# Editing a minibinder against a sesame B3 domain

The surface this binder covers is mostly β-strand, with exposed phenylalanines and a leucine bordered by charged side chains and loops. It belongs to a TF-B3 domain-containing protein from Sesamum, and the sequence shown may be just one domain of it.

Target: MGMAARAESKAKGKGGRRRGRPKNTFSTIGAEFFKVFLPHLTSHHLMIPPDFVKKCHRIIKERVTLKDTNGKKWHVDVEKTAKGSVFLKNGWPSFVAHHCLTPGDFLLFHYDGNYSFIVKIFGTNGCKKEPPPPPTTHVKIEPEI

Starting binder, 63 residues: SYRAEIVRILDRISDPQQRMFFRIMESLTGIPAFSRASLGRMSESQLANVARYARSFAKELSQ

Every structure and effect on binding here is a presumably reasonable guess from structure prediction, not a measurement.

The binder's helix 2 faces the target's F34, F106, L108 and F122, while its helix 4 runs past the target's F26, E32 to V36, and D51. Each round edits the current lead, the best design so far.

## Round 1: S27→W

Once S27→W is in the sequence, predicted affinity is higher. The serine, on helix 2, hydrogen-bonds to the target's K120. Tryptophan instead lies against the target's L108, H110, K120 and F122, and the binder shifts, letting its R23 hydrogen-bond to the target's G123 backbone. Covering this partly nonpolar patch is probably worth more than the serine's exposed hydrogen bond. This design becomes the current lead.

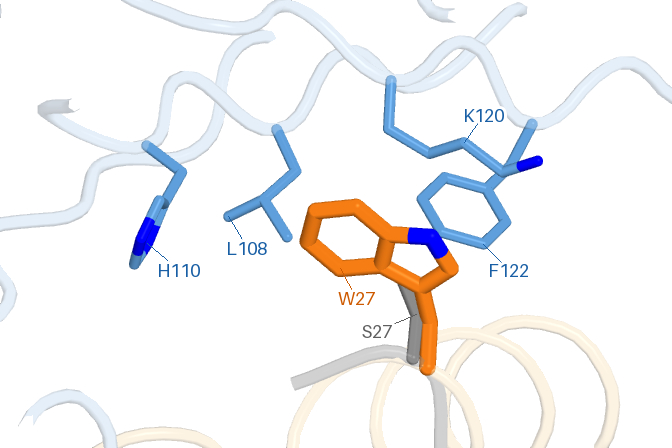
S27→W beside the target's L108, H110, K120 and F122, with the old side chain gray, the new one orange and target residues blue. In every panel, a dashed line is a polar contact in that particular model; the text follows the consensus of the predictions, so the two can differ.

## Round 2: I24→M and E60→K

I24→M with E60→K: predicted binding deteriorates sharply, and the binder has no reliable placement. In the current lead, I24 touches the target's F34 and F122. E60, on helix 4, rests against the target's F34, K35, V36 and F106 and hydrogen-bonds to the V36 backbone. Lysine cannot accept that bond and would bring positive charge near K35, though either edit could be responsible. Neither is kept.

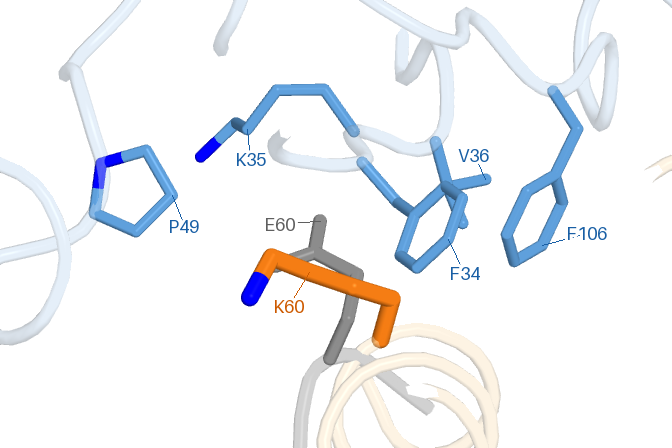
E60→K with the target's F34, K35, V36, P49 and F106.

## Round 3: L28→M and E60→D

If L28→M and E60→D are tested together, they should come out far behind the current lead. No dependable complex emerges. The binder's L28 had touched the target's E32 and L108, and methionine is a more flexible substitute. Aspartate keeps the charge of E60 but may be too short to reach the target's V36 backbone. Both are dropped.

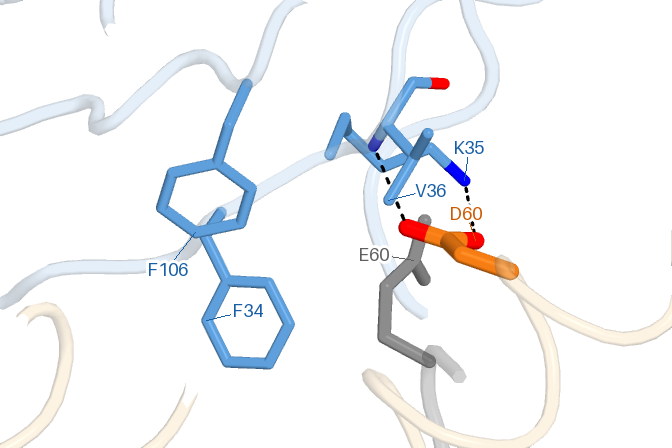
E60→D with the target's F34, K35, V36 and F106.

## Round 4: I24→V

I24→V in the binder is expected to leave affinity about the same. Valine touches the target's F34 and F122 just as isoleucine does, although the binder shifts, bringing its F57 onto F34 and its E60 off the target's F106. Isoleucine's extra carbon seems dispensable. The current lead stays.

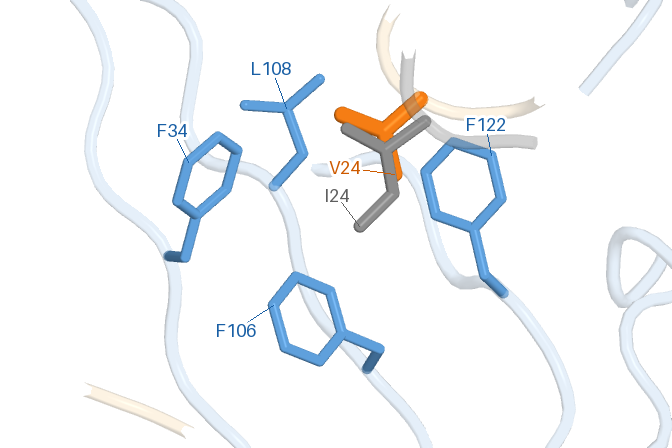
I24→V among the target's F34, F106, L108 and F122.

## Round 5: M20→I and Y53→K

Here is what M20→I and Y53→K do to this binder: they greatly raise predicted affinity. On helix 2, isoleucine keeps methionine's contacts with the target's F106 and F122 and trades T124 for G126. The binder's P16 and R19 now engage N125 in that same target loop.

On helix 4, tyrosine had touched the target's F34 and hydrogen-bonded to E32, whereas lysine forms a salt bridge with E32. A snugger fit at the loop and the new charge pair could both contribute. Both edits enter the current lead.

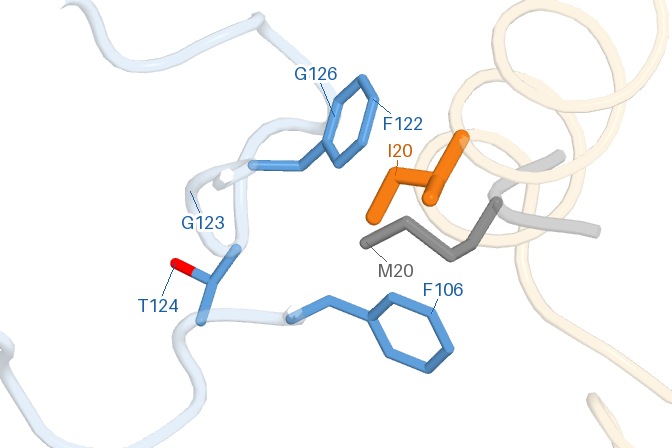
M20→I with the target's F106, F122, G123, T124 and G126.

## Round 6: F57→Y and E60→D

With F57→Y and E60→D in the sequence, predicted affinity is much lower. The binder's position becomes uncertain. Its F57 had sat against the target's F34 and F106, where a tyrosine hydroxyl might lack a partner. Aspartate at binder position 60 also featured in round 3, so tyrosine cannot be singled out. The pair is discarded.

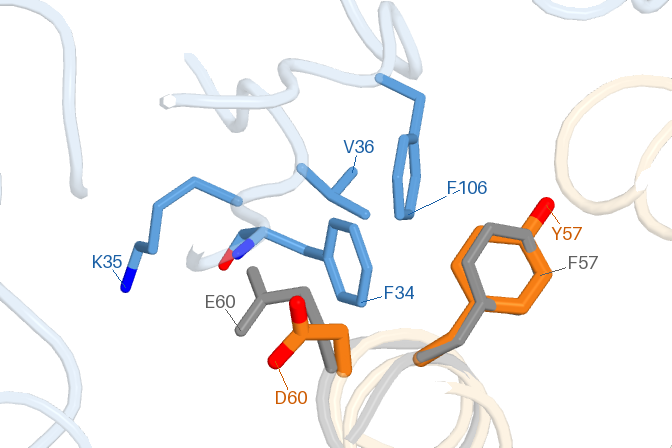
E60→D and F57→Y, overlaid on the earlier design's pose, with the target's F34, K35, V36 and F106.

## Round 7: E60→Q

E60→Q alone: predicted binding falls far below that of the current lead. Glutamine is nearly the size of glutamate, yet the binder loses any well-defined placement. This isolates binder position 60 and suggests that the charged carboxylate matters, both as a strong hydrogen-bond acceptor for the target's V36 backbone and as a neighbour of K35. E60 stays.

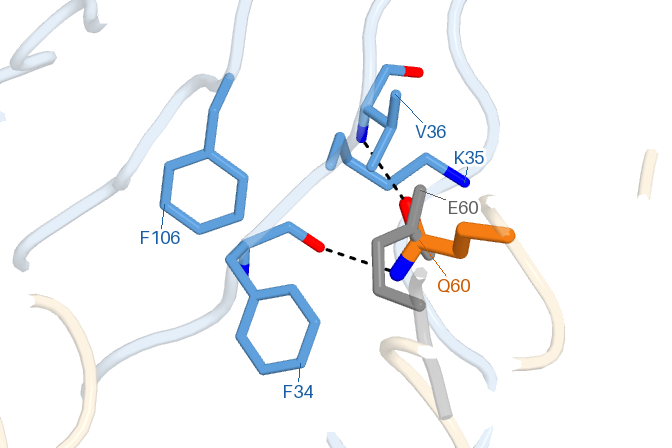
E60→Q with the target's F34, K35, V36 and F106.

## Round 8: E60→L and Q63→Y

A design carrying E60→L and Q63→Y should finish well behind the current lead. Its modelled complex is too uncertain to interpret. The binder's terminal Q63 only grazed the target's L38, so the likelier cause is leucine, which cannot hydrogen-bond to the target's V36 backbone. Neither edit is retained.

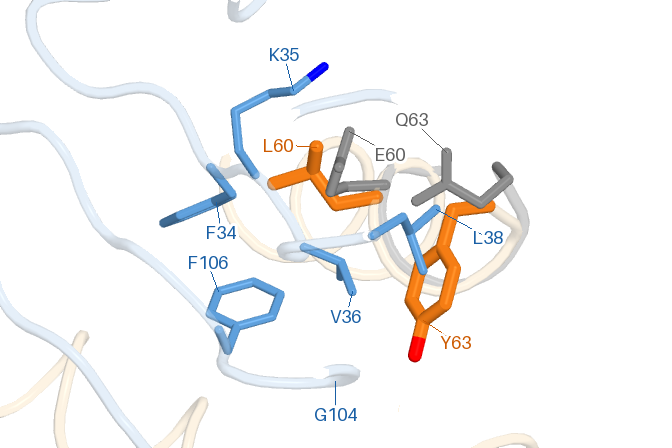
E60→L and Q63→Y, overlaid on the earlier design's pose, with the target's F34, K35, V36, L38, G104 and F106.

## Round 9: L28→E and F57→N

L28→E and F57→N are expected to lower affinity severely. No convincing binding arrangement remains. Glutamate would put a negative charge where leucine touched the target's E32, and asparagine would put a small polar group against the target's F34 and F106. Either mismatch could suffice, and both edits are dropped.

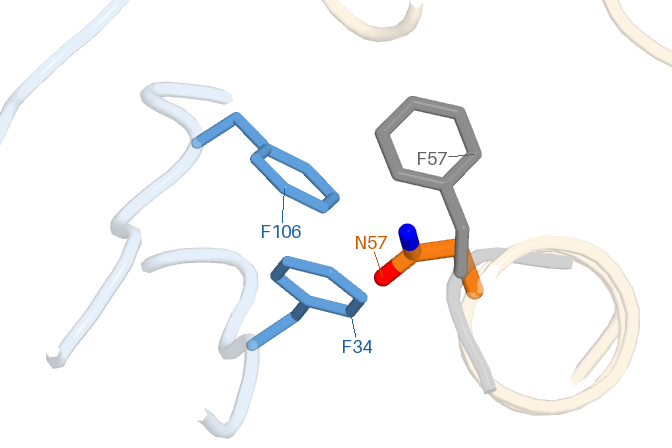
F57→N, overlaid on the earlier design's pose, with the target's F34 and F106.

## Round 10: K59→I and L61→Y

Here is the predicted effect of K59→I and L61→Y: affinity drops steeply. Near the end of helix 4, isoleucine gives up lysine's salt bridge to the target's D51 and finds no lasting partner. Tyrosine keeps leucine's contact with the target's F106 and adds V36, while the binder's R23 leaves the target's F122. The lost charge pair may be costly, or the larger ring may disturb the fit. The current lead is unchanged.

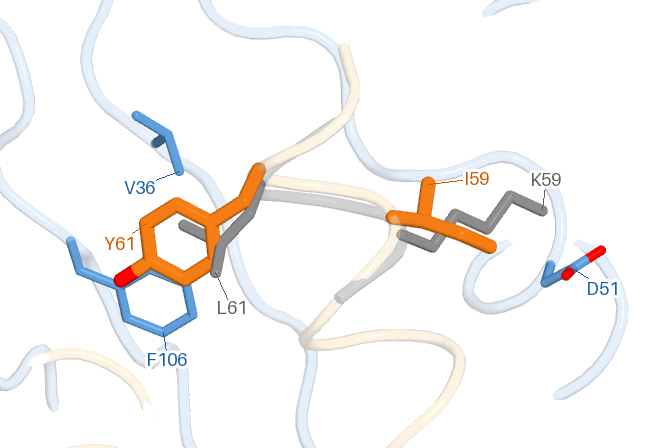
L61→Y and K59→I with the target's V36, D51 and F106.

## Round 11: I24→G and K53→M

Once I24→G and K53→M are in place, affinity is predicted to be higher. Isoleucine had touched the target's F34, F106, L108 and F122, whereas glycine only brushes the last two. Methionine gives up lysine's salt bridge to the target's E32 but lies along E32, F33 and F34.

The binder's F21 and M25 now reach F34 too, and its W27 reaches the target's I118. Glycine usually destabilizes a helix, but here it may let helix 2 settle closer. Its share cannot be separated from methionine's, and both join the current lead.

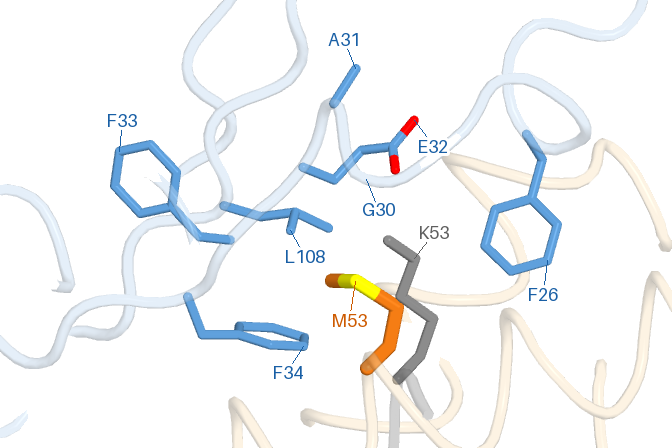
K53→M with the target's F26, G30, A31, E32, F33, F34 and L108.

## Round 12: R23→K and R52→H

R23→K with R52→H: modelled binding weakens greatly. Lysine still touches the target's F122 but lacks arginine's hydrogen bond to the G126 backbone. On helix 4, R52 had touched the target's G30 and held E32 by both a salt bridge and a backbone hydrogen bond. The shorter, mostly neutral histidine hardly meets E32. Arginine's reach and hydrogen bonding probably matter at one or both sites, and both arginines stay.

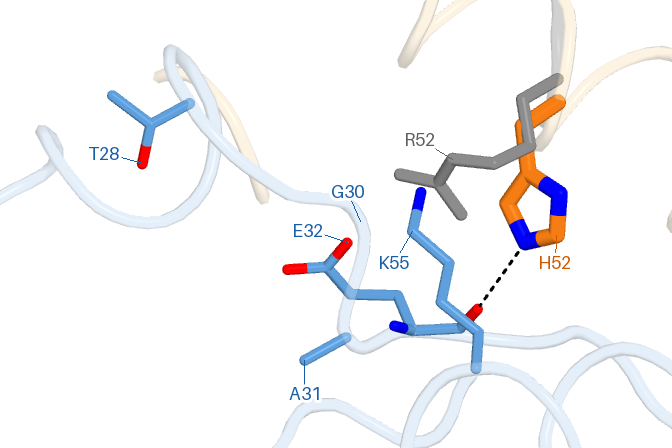
R52→H with the target's T28, G30, A31, E32 and K55.

## Round 13: R52→Y and F57→W

If R52→Y and F57→W are tested, they should trail the current lead by a wide margin. Tyrosine leans on the target's K55, removing a like-charge pairing but abandoning E32. Tryptophan adds the target's V36 to F34 and F106, yet the binder's S56 loses its hydrogen bond to the F34 backbone. The added bulk apparently does not repay the lost polar bonds. Neither edit is kept.

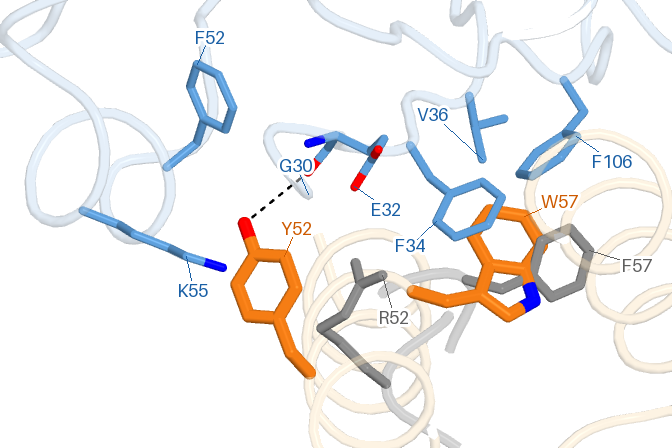
R52→Y and F57→W with the target's G30, E32, F34, V36, F52, K55 and F106.

## Round 14: K59→R

K59→R is expected to leave affinity essentially intact. Arginine forms the same salt bridge to the target's D51 as lysine, suggesting that either long, positive side chain serves. The current lead keeps K59.

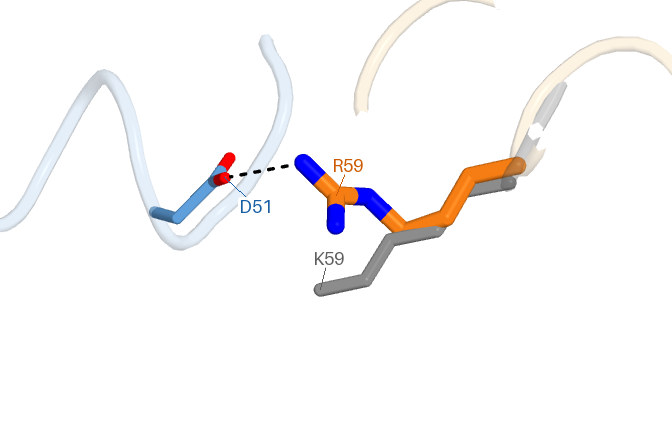
K59→R with the target's D51.

## Round 15: G24→V and L28→F

Here is what G24→V and L28→F do in the prediction: they lower affinity substantially. Valine fills in against the target's F34, L108 and F122, but the binder's F21 and M25 leave F34. Phenylalanine keeps leucine's contact with the target's E32 and gains backbone hydrogen bonds involving T25 and F26, while losing L108 and H110.

Valine was tolerated in round 4, but that was in place of isoleucine, in an earlier design. Here either larger residue may prop helix 2 away. Both are dropped.

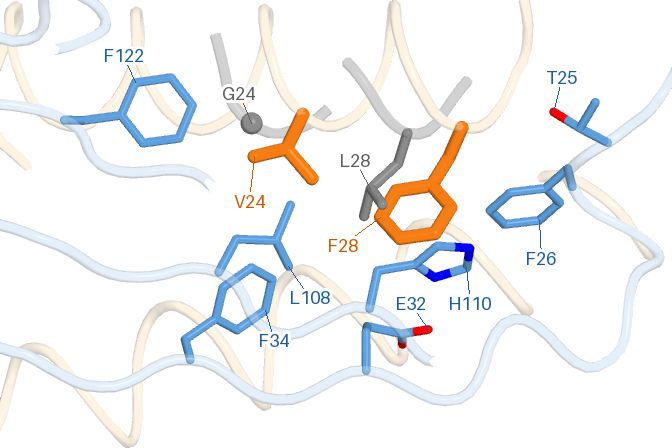
L28→F and G24→V with the target's T25, F26, E32, F34, L108, H110 and F122.

## Round 16: I20→W and R52→E

With I20→W and R52→E in the sequence, computed affinity is far lower. The binder no longer docks convincingly. Tryptophan may be too large for isoleucine's place among the target's F106, F122 and G126. Glutamate would turn the attraction to the target's E32 into repulsion, even though K55 is nearby. The current lead stands.

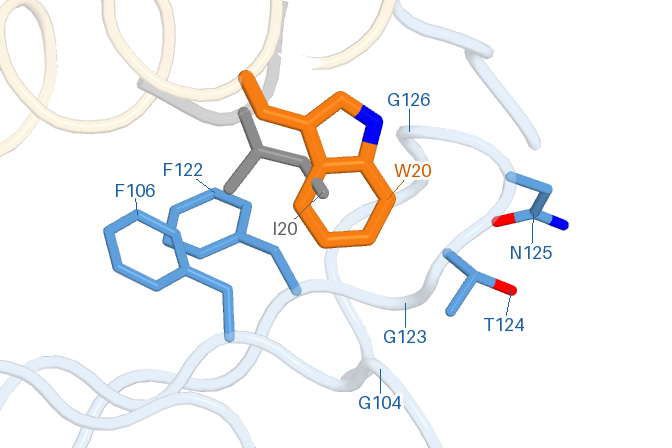
I20→W with the target's G104, F106, F122, G123, T124, N125 and G126.

## Round 17: V50→I and M53→F

V50→I with M53→F: predicted binding deteriorates markedly. On helix 4, isoleucine touches the target's F26 as valine did. Phenylalanine keeps the target's E32 and F34 but swaps F33 for L108, and the binder's F21 and M25 lose F34. A rigid ring may fit here less well than flexible methionine, though isoleucine could contribute. Neither is retained.

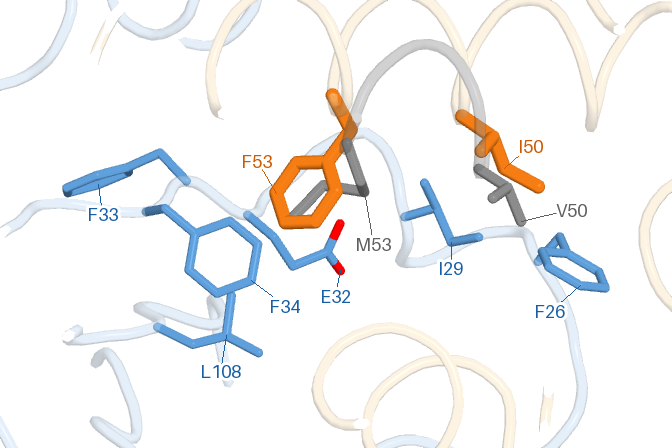
M53→F and V50→I with the target's F26, I29, E32, F33, F34 and L108.

## Round 18: G24→I and W27→E

Tested together, G24→I and W27→E should land far behind the current lead. Glutamate forms salt bridges with the target's K120 and K128 but gives up tryptophan's cover of L108, H110 and I118. Isoleucine touches the target's F34 and F122, and the binder's F21 and M25 again leave F34. Exposed salt bridges probably cannot make up for this lost nonpolar contact. Both edits are discarded.

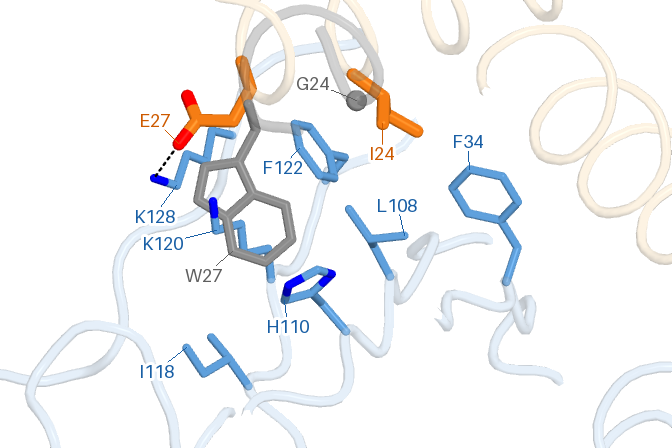
W27→E and G24→I with the target's F34, L108, H110, I118, K120, F122 and K128.

## Round 19: F57→L

F57→L in the binder is expected to leave affinity roughly unchanged. Leucine meets the target's F34 and F106 just as phenylalanine does, so nonpolar contact seems sufficient without an aromatic ring. F57 stays.

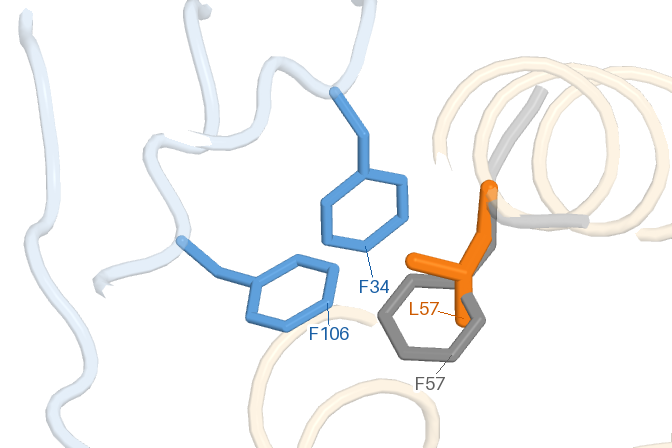
F57→L with the target's F34 and F106.

## The resulting design

The best design is the lead from round 11, carrying M20→I, I24→G, S27→W and Y53→M relative to the start. It is predicted to bind far better than the starting binder, with a confidently modelled interface.

Final binder: SYRAEIVRILDRISDPQQRIFFRGMEWLTGIPAFSRASLGRMSESQLANVARMARSFAKELSQ

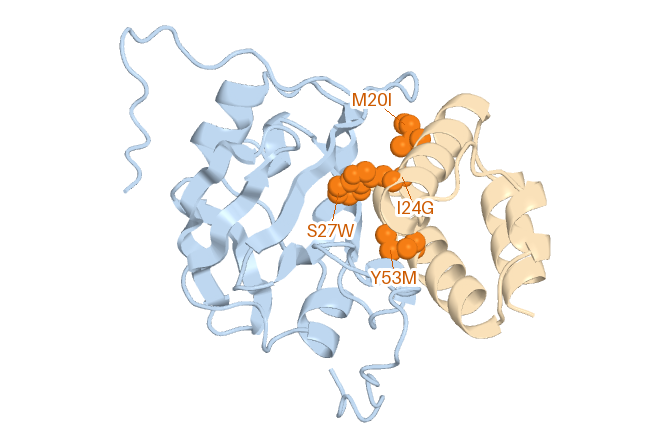
The whole final complex, with the target pale blue, the binder pale orange and side chains that differ from the start as orange spheres.

## What this target wants from a binder

The predictions favor nonpolar cover over the target's F34, F106, L108 and F122. On binder helix 2, that means tryptophan at 27, whose benefit was seen alone, with moderately sized aliphatic residues at 20 and 28. On helix 4, it means phenylalanine or leucine at 57 and leucine at 61. Glycine at 24 and methionine at 53 are favored as a pair, accompanied by the binder's F21 and M25 reaching F34.

Around this patch, the predictions favor specific polar partners. The clearest is glutamate at binder position 60, facing the target's K35 and V36 backbone, where even glutamine is predicted to be very costly. The others are arginine at 52 for the target's E32, arginine at 23 for its G126 backbone, and lysine or arginine at 59 for its D51.

They disfavor replacing E60, stripping those other polar partners, making binder positions 27, 28 or 57 polar, and adding bulk at 20, 24, 28, 53, 57 or 61. Most of these cautions come from paired edits, so they are less certain for any one position.